Interviewer: The target is the GST C-terminal domain of a probable glutathione S-transferase from Coccidioides immitis.

Target sequence: NPVARAHVRTICNIIACDVQPVTNLKIQKKVKALDGDPTVWSRDLATQGFGAVEKLLELSAGRFCVGDEITLADVCLVPAVWAAERVGMDLARFPITKRVFEEMLKEEAVQKAHWQKQEDTPE

Starting minibinder: MTKEEKKAVFMAGVNLFEGPLRLLMGLVSKEKVKEGVEDARDILLEQAEILLIDEDYVDDFYNKMIDEIDASPDD

A model of the two together, with the target as the first chain:
């Protein structure tokens, strides 16, 4: 379905180009060099990026990001949410994103990829 | 940005897709994973054009992922 494929690519574009890069360590160091607070900066931009994702999911989501089948969008979403939460983004602000993320966490393969070692790390 | 910095940013983008695509291989059929690789390739081609990166890096990514899919068990 070309419309569904277009939705997948659009969601992945936001994640790969707008969300993931702003939470990267290199960007955070540059913000600190400009006397900004890199965590707040990363949190704000991740929040803006997931705002855009949430609006797209209003149009495309079923059980997953685009309809009822797992696609590239879903497997890209999961680590992006993890990275955004590490900088303090409030996932509860994005209920469709949160629902799809939680649906993905039910998959054993996702659980194994996520927390072989890092779930026990102190906050 | 220098040429090396542009390449490093581009390769970070490639890394963002390799892990998720390997995860997808455990979740959906090989044909659906190949659709995901095609979608990632299209995104990376756009990034390579913007960053003036040789598209051979995108071809290398695509061929690597297709080879991994074809070599993986059907189960």
């Amino acid at each position: 379905n070309p419309v569904a494929r277009a939705h997948v690519r659009t969601i992945c574009n936001i994640i790969a180009c707008d969300v993931q890069p702003v939470t990267n360590l290199k960007i955070q160091k540059k913000v600190k060099a400009l006397d900004g607070d890199p965590t707040v900066w990363s949190r704000d931009l991740a929040t803006q990026g997931f705002g855009a994702v949430e609006k797209l999911l209003e149009l495309s989501a079923g059980r997953f990001c685009v309809g009822d089948e797992i696609t590239l969008a879903d497997v890209c979403l999961v680590p992006a949410v993890w990275a955004a939460e590490r900088v303090g983004m409030d996932l509860a602000r994005f209920p469709i994103t949160k629902r799809v993320f939680e649906e993905m966490l039910k998959e054993e393969a996702v659980q194994k990829a996520h927390w072989q070692k890092q779930e026990d790390t102190p906050e | 940005m220098t040429k090396e910095e542009k390449k490093a940013v581009f390769m970070a983008g490639v890394n963002l897709f390799e892990g998720p695509l390997r995860l997808l291989m455990g979740l959906v059929s090989k044909e659906k994973v190949k659709e995901g690789v095609e979608d990632a390739r299209d995104i990376l081609l756009e990034q390579a054009e913007i960053l003036l990166i040789d598209e051979d890096y995108v071809d290398d990514f695509y061929n690597k992922m297709i080879d991994e899919i074809d070599a993986s068990p059907d189960d």

Designer: Every structure and binding outcome here is predicted by modeling, not measured.

Interviewer: The first candidate carries I43F and E46Q in the binder's second helix. I43 rests against target R9 and C12, while E46 grazes target N13. What happens?

Designer: It is a slightly poorer predicted binder, so the start remains the parent, the design being edited. F43 meets target N13, A16 and C17 instead, and the salt bridges to target R5 and R9 are rearranged or lost. The ring may unsettle this helix, though neither edit is tested alone.

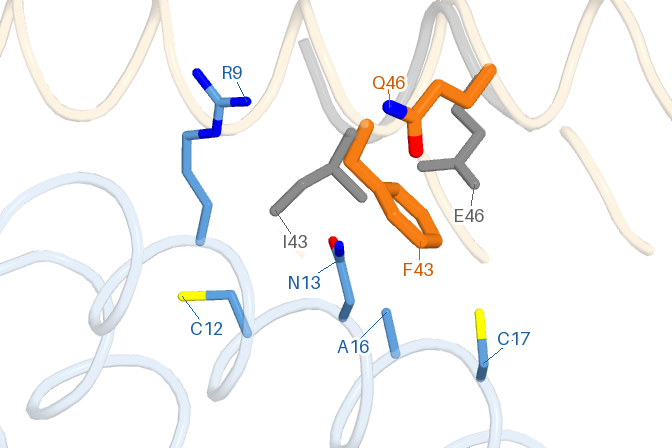
I43F and E46Q near target R9, C12, N13, A16 and C17, with old side chains gray, new ones orange and target residues blue. Here and below, any dashes link polar atoms that lie close in one sampled model; the text counts only contacts that most of the models share.

Interviewer: What about G36R, where the second helix just brushes target L72?

Designer: The calculation strongly disfavors it. No reliable bound arrangement emerges, so contacts cannot explain the result. A long, charged side chain probably fits badly beside that leucine.

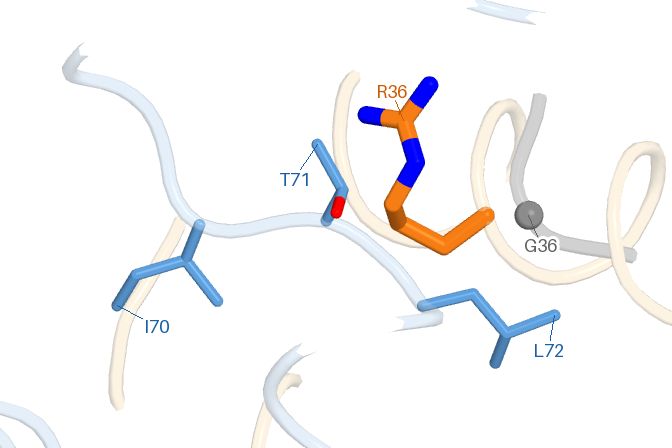
G36R with target I70, T71 and L72.

Interviewer: And L24N with Q47Y? L24, in the first helix, lies against target T71 and V75, and Q47, in the second, skims target C17.

Designer: The pair is predicted to diminish binding. The binder sits differently, with N24 against target L25 and Y47 lacking a stable partner. Making a hydrophobic contact polar may remove an anchor.

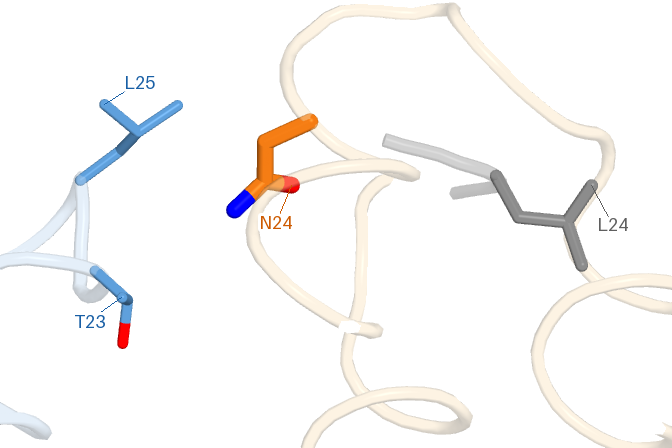
L24N near target T23 and L25, with the old binder overlaid on the new pose.

Interviewer: Suppose Q47F comes with G26I, at a first-helix glycine that grazes target A109?

Designer: Predicted binding is essentially unchanged, and neither is kept. I26 meets target A109 and F47 covers target A16 and C17, but binder L27 loses target A109. Added contact need not bring a gain.

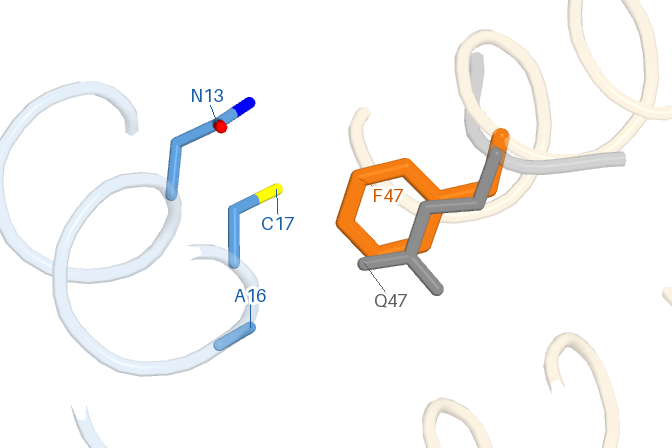
Q47F beside target N13, A16 and C17.

Interviewer: How do L16F, V28Q and I53G fare? First-helix L16 touches target Q20. In the binder's loops, V28 touches target I70 and I53 has no lasting contact.

Designer: Together they are predicted to be damaging. F16 spreads over target I15, A16, Q20 and C76, and Q28 hydrogen-bonds to the backbone of target I70. Binder L27 loses its contact with that isoleucine, which may be part of the cost.

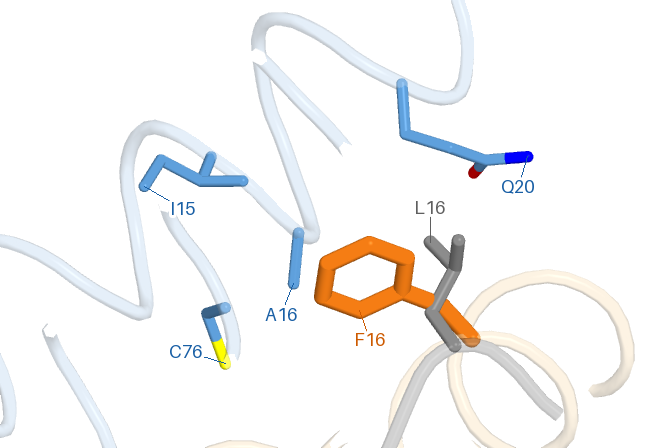
L16F among target I15, A16, Q20 and C76.

Interviewer: And L16F alone, replacing the leucine against target Q20?

Designer: It is slightly favored by the calculation and becomes the parent. The ring again adds target I15, A16 and C76, plausibly covering nonpolar surface that leucine cannot reach. This points to V28Q, I53G or both as the previous candidate's problem.

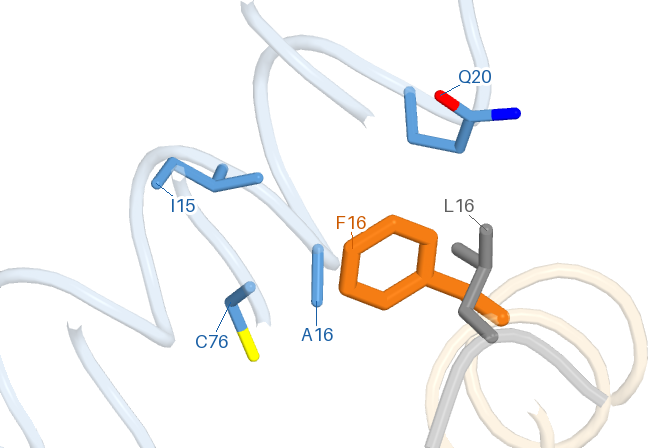
L16F with target I15, A16, Q20 and C76.

Interviewer: What does D42W do? That second-helix aspartate hardly reaches target R9.

Designer: It is predicted to be tolerated, without benefit, so the parent stays. Tryptophan lies against target R9, but the salt bridge from binder E38 to target R5 disappears, perhaps offsetting it.

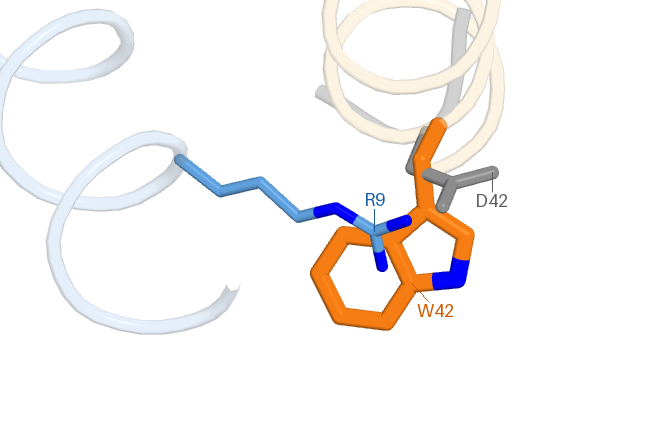
D42W beside target R9.

Interviewer: How about L24Y, where the leucine now touches target V75?

Designer: The calculation slightly disfavors it. Tyrosine contacts target I70, T71, L72 and V75 and hydrogen-bonds to the I70 backbone. However, binder F17 loses target L72, and binder D39 loses its salt bridge to target R9. The ring seems to fit at the expense of other contacts.

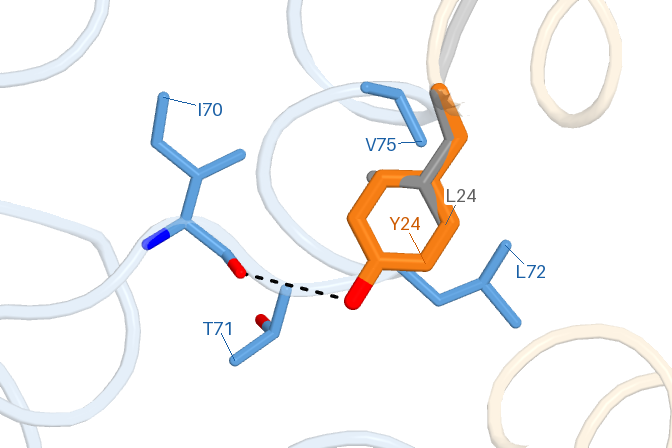
L24Y among target I70, T71, L72 and V75.

Interviewer: Take P20A with D39E. First-helix P20 sits on target V75 and C76, and second-helix D39 forms salt bridges with target R5 and R9.

Designer: This is a better predicted binder, and both edits enter the parent. A20 keeps the proline's contacts. E39 only brushes target R5, V8 and L72, while binder E46 pairs with target R9. Alanine may help by restoring the helical backbone hydrogen bond that proline cannot donate, but its effect is not isolated.

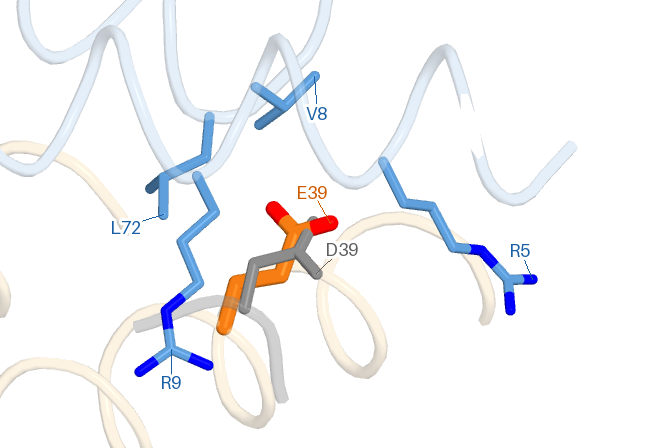
D39E near target R5, V8, R9 and L72.

Interviewer: What of G13R, E39D and D42E? First-helix G13 grazes target Q20, E39 has those faint contacts, and D42 now pairs with target R9.

Designer: They are predicted to boost binding slightly, and all are carried forward. R13 lies against target C17 and hydrogen-bonds to its backbone. D39 regains its salt bridges to target R5 and R9, and E42 both touches and pairs with R9. The new hydrogen bond and better charge pairing could each contribute.

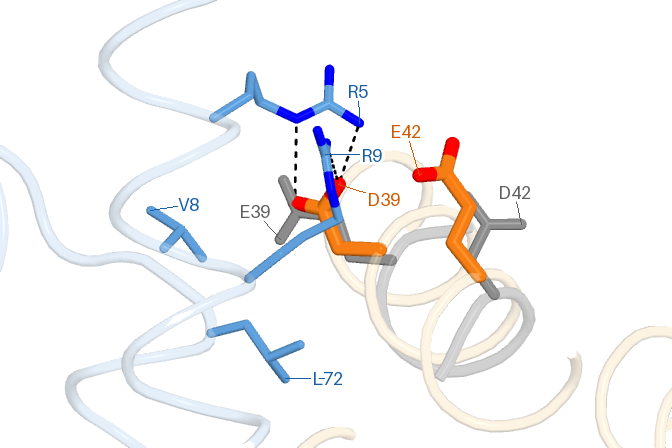
E39D and D42E with target R5, V8, R9 and L72.

Interviewer: Consider L27K, E35Y and G36I. First-helix L27 contacts target I70, E107, A109 and V110, while E35 and G36 skim target R5 and L72, respectively.

Designer: Predicted binding falls sharply. K27 moves to target E108 and Q111, Y35 hydrogen-bonds to target R5, and I36 presses on target T71 and L72. Binder A20 and L21 lose target C76 and L72, respectively. Charge at 27 or bulk at 36 may dislodge the first helix.

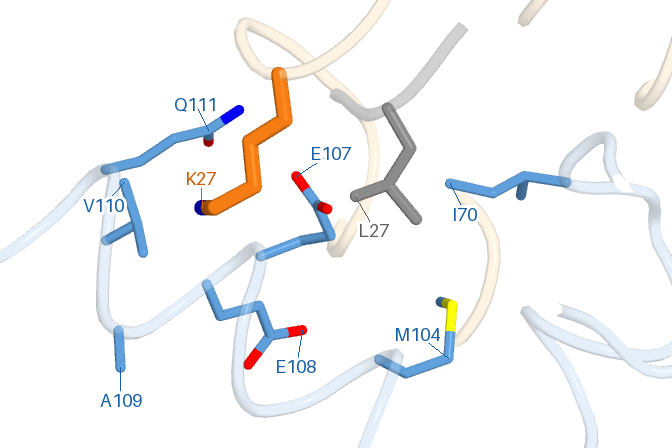
L27K with target I70, M104 and E107 through Q111.

Interviewer: And G36A, at that glycine by target L72, with I50E, at a second-helix position with no regular partner?

Designer: The pair is predicted to be tolerated but no better, and the parent stands. A36 touches target L72. Given the arginine and isoleucine candidates, there may be room here for a methyl group and little more.

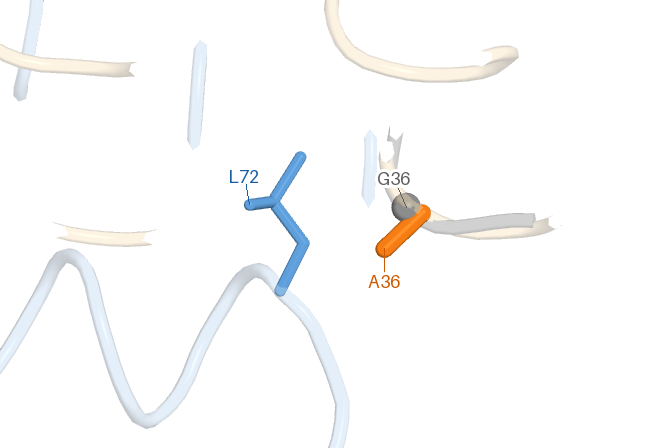
G36A beside target L72.

Interviewer: What about K7Q in the first helix, with L52D and P73E in loops? None of the old residues consistently touches the target.

Designer: The calculation is indifferent, and they are not kept. The new residues make no lasting contact either, which probably explains it.

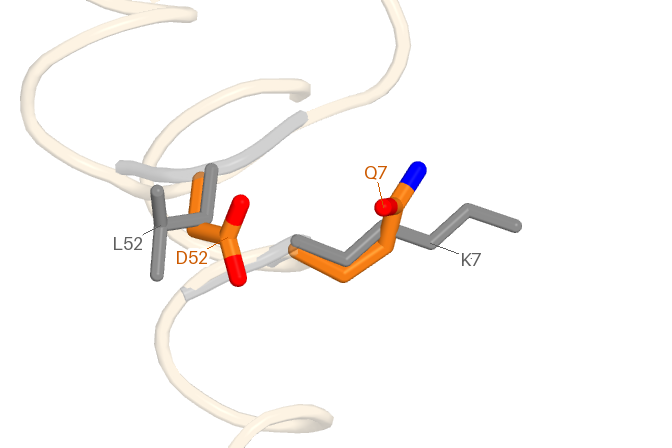
K7Q and L52D, with no target residue close enough to draw.

Interviewer: How does L27I compare with the leucine on target I70, E107, A109 and V110?

Designer: Predicted binding is about level, so leucine stays. Isoleucine loses target V110 but holds the rest, suggesting that a similar hydrophobic side chain can do the job.

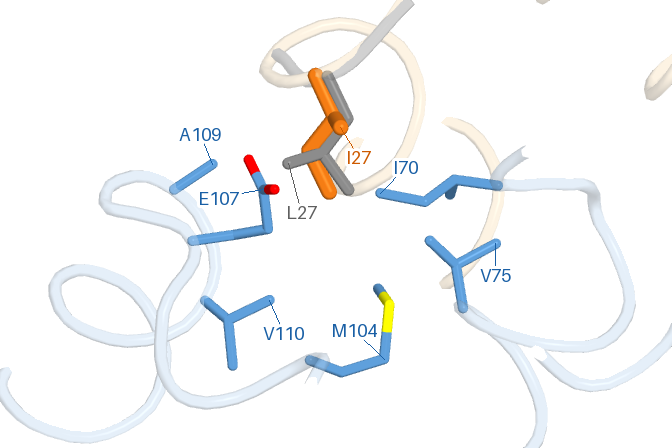
L27I among target I70, V75, M104, E107, A109 and V110.

Interviewer: And A20F, where alanine sits on target V75 and C76?

Designer: That is predicted to be damaging. F20 adds target P79, but binder F16 loses target I15, A16 and C76. The rings, a helical turn apart, probably compete for one patch.

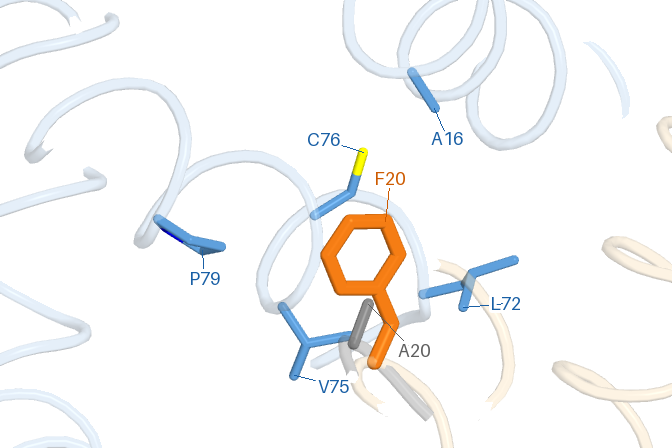
A20F with target A16, L72, V75, C76 and P79.

Interviewer: What comes of F16W, L27Y and K32N? F16 covers target I15, A16, Q20, C76 and P79, L27 spans target I70, E107, A109 and V110, and second-helix K32 forms a salt bridge with target E69.

Designer: The result is a poorer predicted binder. W16 adds target A80, Y27 trades target A109 and V110 for V75, M104, E108 and Q111, and N32 loses the salt bridge. Binder F17 and A20 both leave target C76. The larger rings may displace the helix, though the lost charge could also matter.

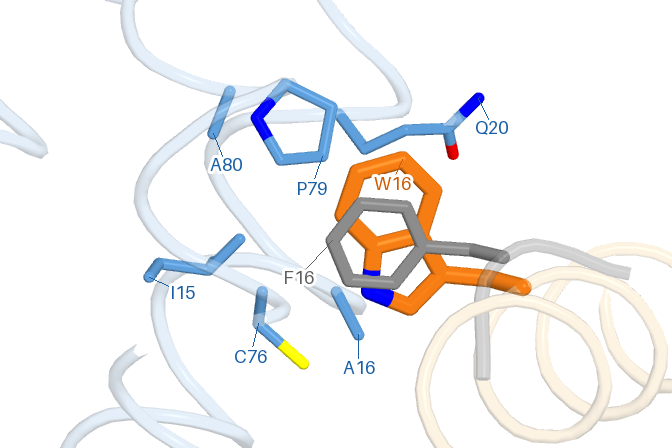
F16W among target I15, A16, Q20, C76, P79 and A80.

Interviewer: Which candidate ranks highest overall?

Designer: The one carrying G13R, L16F, P20A and D42E, with D39 restored. It is a far better predicted binder than the start, and its interface is modeled with confidence.

Final sequence: MTKEEKKAVFMARVNFFEGALRLLMGLVSKEKVKEGVEDAREILLEQAEILLIDEDYVDDFYNKMIDEIDASPDD

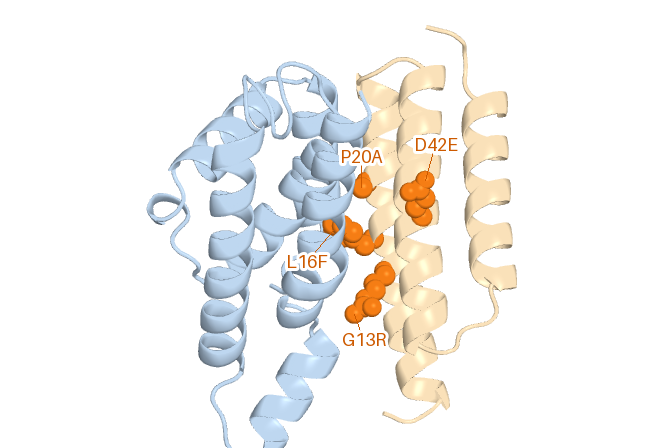
The final complex, with the target pale blue, the binder pale orange and side chains that differ from the start as orange spheres.

Interviewer: So what does this target want from a binder?

Designer: The predictions favor a hydrophobic first helix over target A16, L72, V75 and C76, with phenylalanines at 16 and 17, a small alanine at 20, and leucines at 21, 23 and 24. Leucine or isoleucine at 27 reaches target I70 and A109. Around that core, they favor acidic residues at 39 and 42 facing target R5 and R9, lysine at 32 facing target E69, and arginine at 13 near the backbone of target C17, though none of these charges is tested alone.

They disfavor phenylalanine at 20, arginine at 36 and, mildly, tyrosine at 24. Combined edits also caution against asparagine at 24, lysine or tyrosine at 27, isoleucine at 36 and tryptophan at 16. Extra bulk appears useful only where it leaves the neighboring contacts largely in place.